Designing a minibinder against the putative methyltransferase TehB

Target, the putative S-adenosyl-L-methionine-dependent methyltransferase TehB (possibly one domain of it): MSHLRIPKNWTIQRSTAFFTKENVPPVLLSHHNTAKDVFGQLCVMEGQVVYYGFANSTATEPEVRVEINAGQFATSPPQYWHRIELSDDAQFNINFWSDADKKSEVLFSGKK

Starting design, a 71-residue minibinder: QEEDDEFEFLLYFFARILRIFRRRRGGRSEKEIVREIEEHLRDFMDEAGDDDPPVVVYNMEDFVEYFLRRR

Predicted starting complex, target first:
């Protein structure tokens, strides 16, 4: 419940290029999830992306259906099974948020 | 490469904000403004997203208003 929002000390660690139906990675169109301790932020520039959330990796019926329209974004929690569907004119990207302080501490402790 | 991809989203959605900030702020670099936007975006999502379902939808226009008031 409290883990459903991005913690304050987390930052964007990776942003994808802008996707359309022509270049979207196929994995996004089938059941997949993000790693532990990673939030996805799906940002829609054009068209619509429909997000389907599932109770587990094998569920065929979604428990969540969310429409994300141009000018909107949505967050996807760690390890949550989901897939998306794109309108013909969809354009979107995904930002991945995680704990930069953990990574920064590891990097800096190795190089102090 | 990853750093370029990391900022592409922010520059896309916030070009309008950067233009406004350039007129009102004077002197700040785009990189400083982008980092400030990232920090406030996290706070915006935290304030707008309560104990809602696992997927919460936000409007960029609501964030723009939020960010401009904080400034």

The site is built mostly from target strands. The binder's first helix lies against target C43 and M45, and its second covers target F73 and W97, reaching the loop around R5. A binder loop then runs alongside target G71 to T75, making backbone hydrogen bonds, and leads into a third helix. All structures and outcomes here are computed, and none has been checked by experiment.

The first variant is D5A+E8Q+Y58F. Binder D5 grazes target S15 and T16, E8 grazes target F18, and Y58 lies against target F73, bonded to it backbone to backbone. The combination is predicted to be neutral and is not kept. A5 settles against target S15, while F58 retains both interactions, suggesting that the hydroxyl is dispensable.

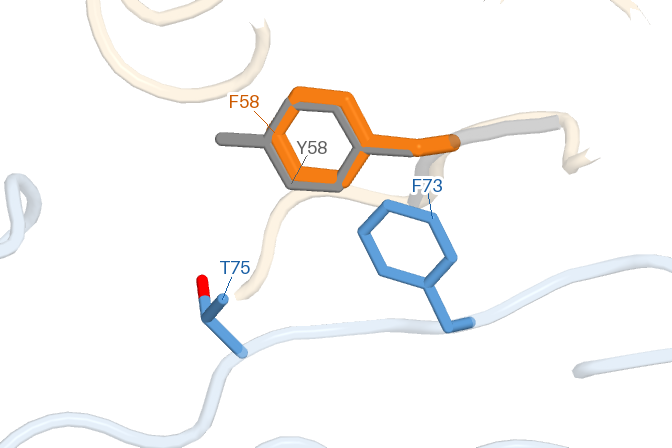
Y58F beside target F73 and T75, with the old side chain gray, the new one orange and target residues blue. Only one of the repeated predictions is pictured each time, with dashes for its possible hydrogen bonds; a bond that most other predictions lack is treated as absent in the text.

In E2Q+D46N+M60R, binder E2 has no lasting contact, D46 forms a salt bridge with target R5, and M60 touches target C43, G71 and F73. Predicted binding is stronger, and this becomes the running best. N46 trades the salt bridge for backbone-mediated hydrogen bonds with target R5 and I6. R60 keeps the backbone bond to target G71, while binder F13 now reaches target F73. The neutral amide may suit that loop's backbone, but no substitution is isolated.

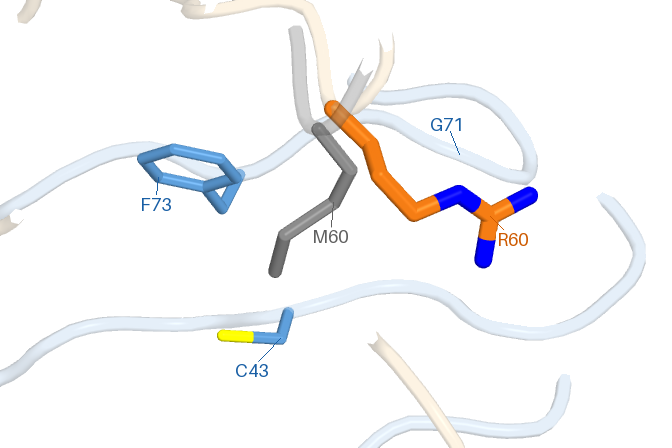
M60R with target C43, G71 and F73.

E6W+A48Q+V55I alters three loop residues: E6 rests on target I12, A48 meets target H3 and R5, and V55 sits among target Y51, V64 and Y80. Predicted affinity falls sharply, and the binder can no longer be placed reliably. Each side chain grows, so crowding is plausible, though its location is unknown.

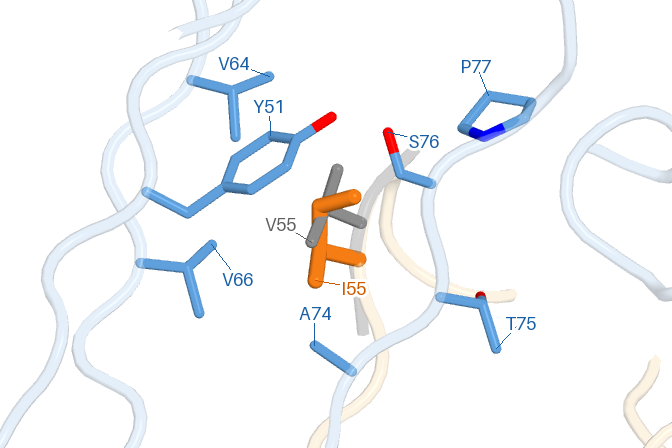
V55I among target residues including Y51, V64 and V66.

Next comes R42M+N46D. Binder R42 lies along target I6, K8 and W97 and hydrogen-bonds to the backbone of K8 and W10, while N46 holds target R5 and I6. Predicted binding is far weaker, with no dependable pose. The starting design accommodated D46, so suspicion falls on methionine, which cannot replace arginine's hydrogen bonds.

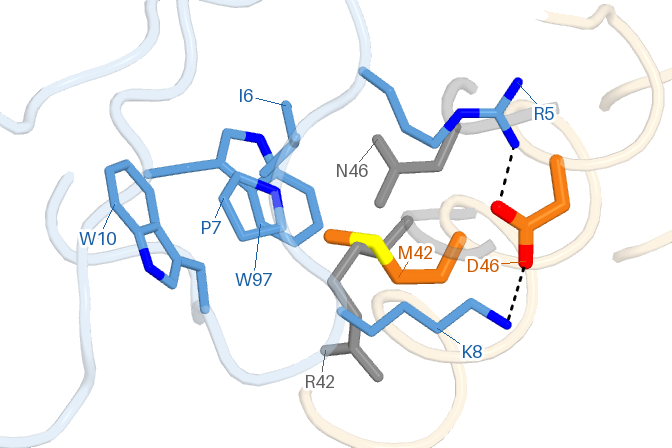
R42M+N46D with target R5 to K8, W10 and W97.

N46G+R60F replaces the binder asparagine at target R5 and I6 and the arginine at target G71. Predicted affinity decreases. G46 only brushes target R5. F60 spreads over target C43, Q72 and F73, but binder F13 loses C43 and F73. The new ring may merely displace a neighbor, while glycine gives up hydrogen bonds and may loosen the helix.

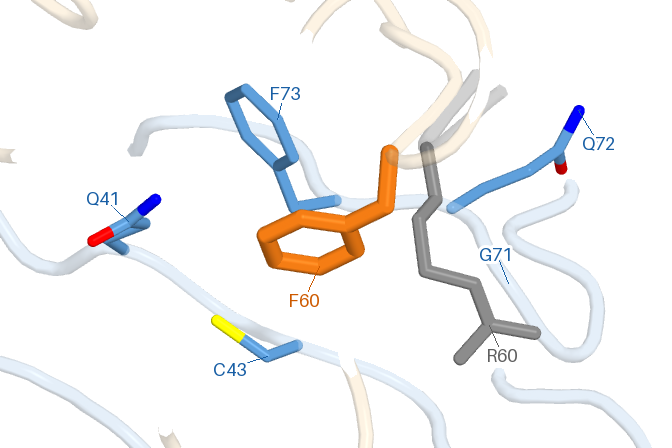
R60F near target C43 and G71 to F73.

In F9T+V57D, binder F9 starts against target C43, M45, N93 and N95, and V57 against target V66 and Q72. The pair is predicted to be strongly deleterious, leaving the placement uncertain. A charge beside target V66 could be costly, as could β-branched threonine in a helix.

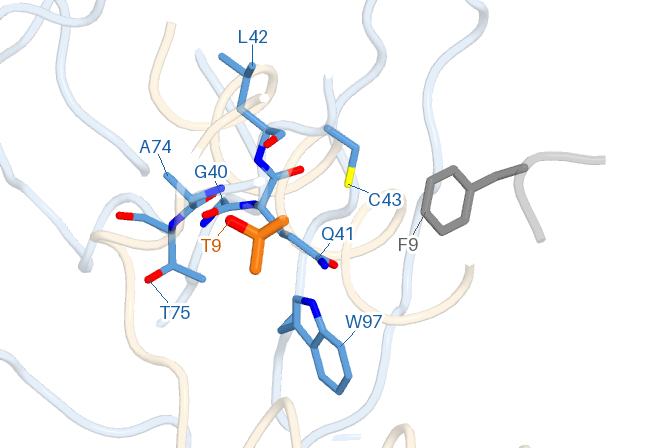
F9T, overlaid on the earlier pose, near target Q41, C43 and W97.

N46Y+P54Y+V55I changes the binder's link to target R5 and I6, a proline touching target M1, V64 and Y80, and the valine beside target Y51. Predicted affinity drops steeply, and no credible pose emerges. V55I has now appeared in two such variants, but the bulky tyrosines could also be responsible.

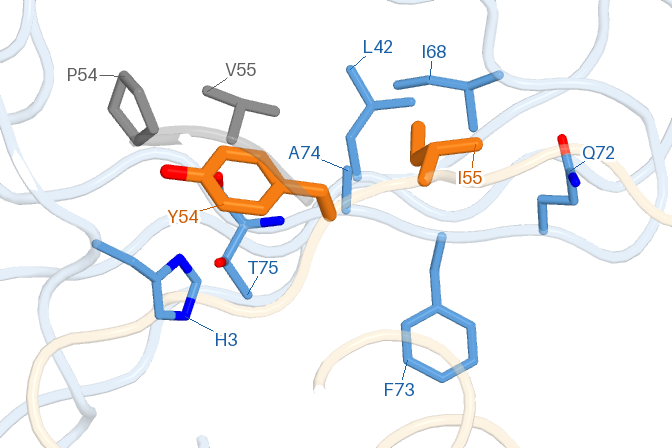
V55I+P54Y, overlaid on the earlier pose, near target H3 and Q72 to T75.

E6S+F9A shrinks the binder residue on target I12 and the ring against target C43, M45, N93 and N95. Predicted affinity rises, making this the running best. S6 skims target S15, and A9 meets target A17, F18 and N93. Binder F7, E8 and L10 gain target S15, F18 and N95, respectively. Helix-friendly alanine may let the first helix settle closer, although serine could contribute. The ring is evidently dispensable, so its loss alone is unlikely to explain F9T+V57D.

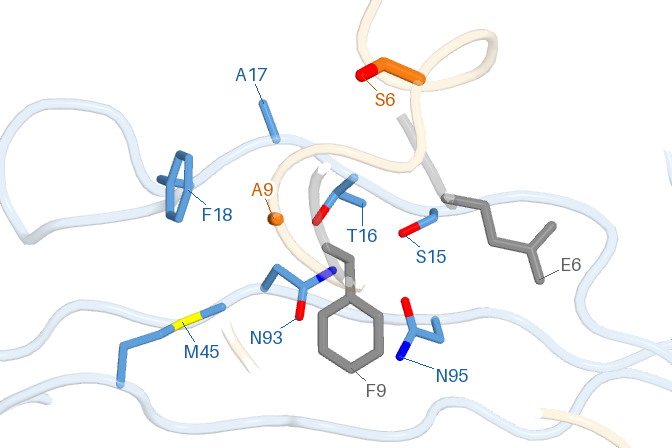
E6S+F9A with target S15 to F18, M45, N93 and N95.

S6I+E38I replaces that serine near target S15 and binder E38, which touches target T11, I12 and W97 and hydrogen-bonds to the I12 backbone. Predicted binding is about the same, and the running best stands. Binder I6 reaches target I12 to R14, while I38 keeps I12 and W97 without the hydrogen bond. Added nonpolar contact may offset that loss and the reduced contact of binder F7 and A9.

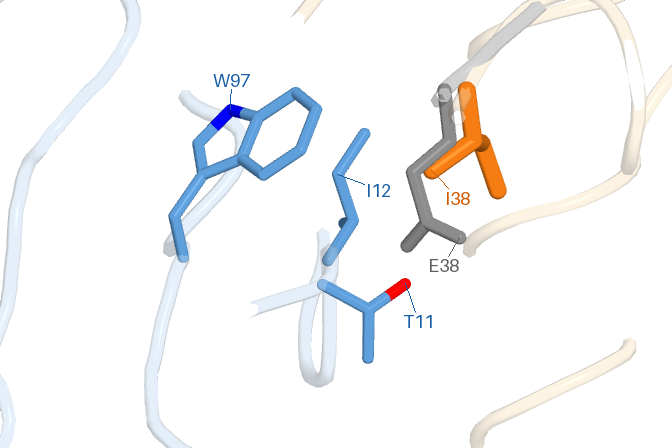
E38I beside target T11, I12 and W97.

With D4G+V55Y, the residues replaced are an aspartate salt-bridged to target R14 and a valine against target Y51 and Y80. This is predicted to weaken binding. G4 makes no lasting contact, and Y55 moves to target V64 and V66. Either the missing charge pair or the rearranged loop could account for it.

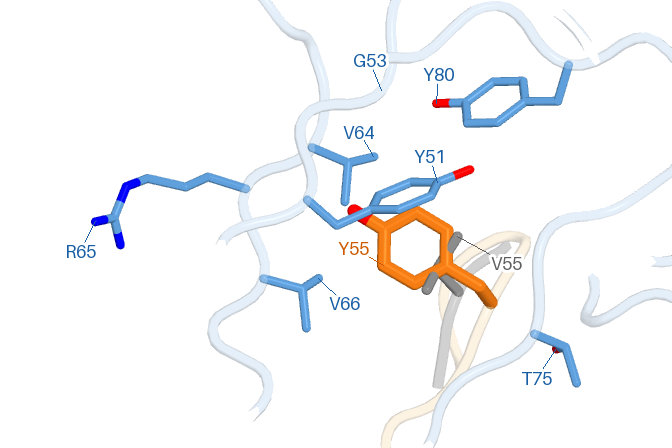
V55Y among target Y51, V64, V66 and Y80.

S6I+L11K+Y12Q changes binder S6 near target S15, L11, which has no regular target partner, and Y12, which lies on target F18 and M45. Predicted binding is much weaker. The pose shifts, none of the new residues holds the target, and binder F7, E8 and A9 lose contacts. Removing two largely nonpolar side chains may unsettle the first helix.

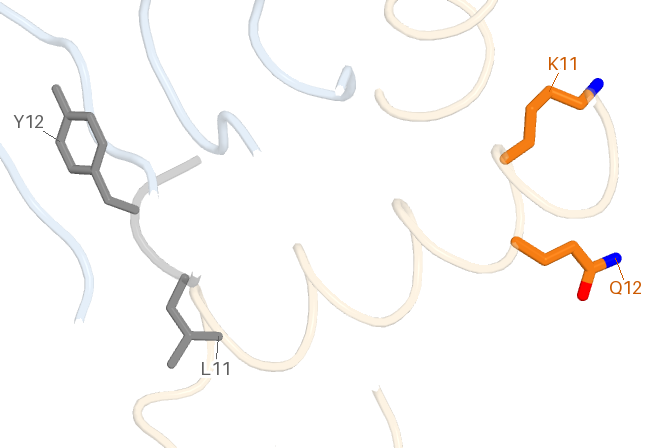
L11K+Y12Q, with the old binder overlaid on the new pose and no target residue near enough to draw.

S6I+Y12Q+G49L repeats two of those substitutions and replaces a glycine that brushes target H3 and R5. Predicted affinity falls. Q12 keeps target F18 but loses M45, and L49 only skims target R5. Since S6I was tolerated earlier, the missing ring or the loss of glycine's flexibility is the likelier cause. The decline is milder than with L11K, hinting that binder L11 supports the fold.

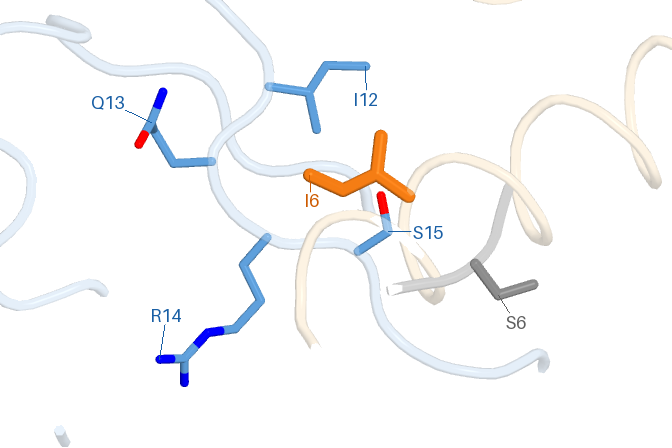
S6I beside target I12 to S15, with the old binder overlaid on the new pose.

R25L+R28A+D51P involves binder residues with no persistent target contact. The set is predicted to be deleterious. P51 grazes target S2, while binder A48 loses target H3 and R5, and D50 loses its salt bridge to R5. Proline may reshape this loop, though the arginine substitutions could act indirectly.

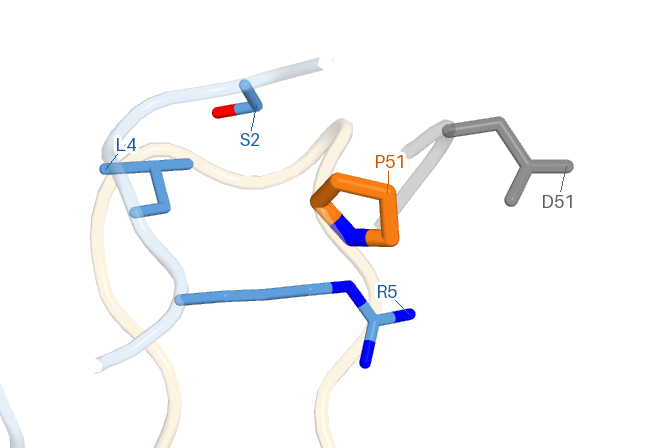
D51P near target S2, L4 and R5, with the old binder overlaid on the new pose.

F14L+Y58R replaces two binder rings that both lie against target F73. Predicted affinity decreases greatly, and the pose becomes unreliable. Given that phenylalanine was tolerated at 58, aromatic cover for target F73 probably matters, but the two substitutions cannot be separated.

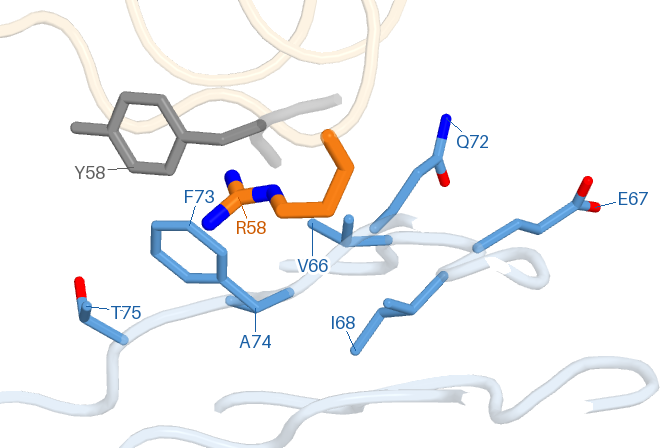
Y58R near target V66 to I68 and Q72 to T75.

In A48T+P54M+V57Y, binder A48 begins at target H3 and R5, P54 at target M1 and V64, and V57 at target V66 and Q72. Predicted binding is weaker. T48 disengages, M54 moves to target Y80, and Y57 adds target A74. Binder D51 replaces D50 in pairing with target R5. The larger side chains may distort the loop more than their new contacts repay.

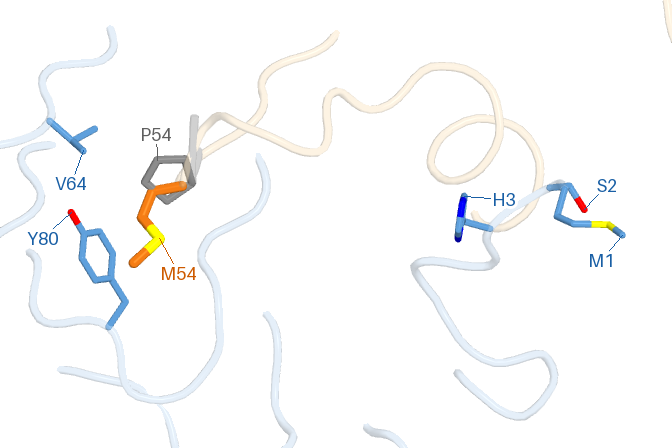
P54M among target M1 to H3, V64 and Y80.

Y12W+E38Q changes the binder ring on target F18 and M45 and the glutamate bonded to the target I12 backbone. Predicted affinity is essentially unchanged, so neither is adopted. Both residues keep their predecessors' contacts, suggesting that position 12 accepts a larger ring and position 38 needs no charge.

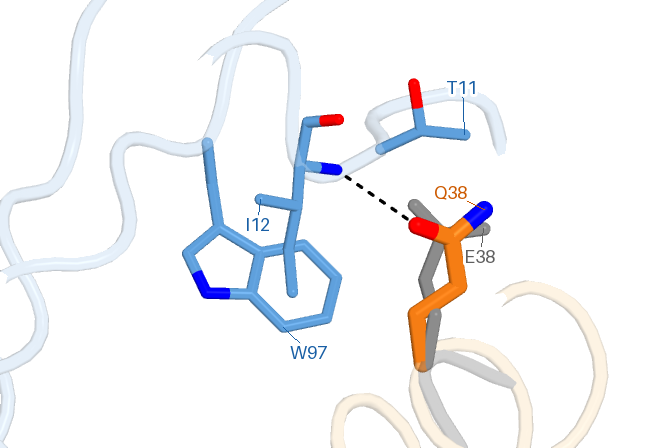
E38Q with target T11, I12 and W97.

D4S+F13L replaces the binder's salt-bridge partner for target R14 and a ring spanning target C43 to M45 and G71 to F73. The pair is predicted to weaken binding. S4 loses touch with the target, and L13 retains only target C43 and M45. Leucine seems too small to span both strands, although losing D4 also accompanied an earlier decline.

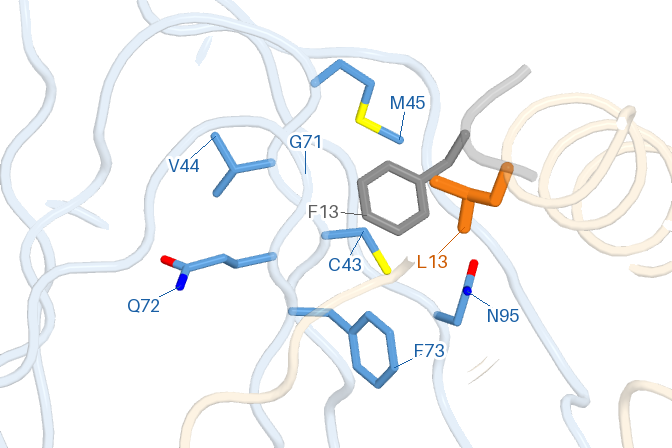
F13L among target C43 to M45, G71 to F73 and N95.

The best design overall carries E2Q+E6S+F9A+D46N+M60R. Its predicted binding is far stronger than the starting design's, and its interface is modelled with confidence.

Final design: QQEDDSFEALLYFFARILRIFRRRRGGRSEKEIVREIEEHLRDFMNEAGDDDPPVVVYNREDFVEYFLRRR

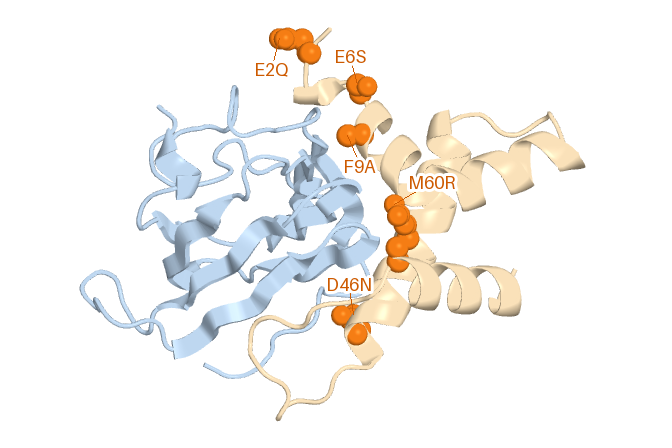
The final complex, with the target pale blue, the binder pale orange and side chains changed from the start as orange spheres.

The predictions favor a nonpolar core around target F73, W97 and M45, with aromatics at binder positions 12, 13, 14 and 58. Binder L41, F44 and M45 also cover this core but were never varied. A small residue at binder 9 appears to suit the approach to target A17 and F18. At the rim, the predictions favor binder R42 and N46 for hydrogen bonds to the target's N-terminal backbone, and D4 and D50 opposite target R14 and R5. Binder 58 and 60 supply backbone bonds to target F73 and G71, while positions 6 and 38 are comparatively forgiving. The changes to avoid are added bulk or altered backbone flexibility across binder 48 to 57, new charges at 11, 57 or 58, and loss of the core rings. Because every variant combines substitutions, these preferences for individual positions remain inferences.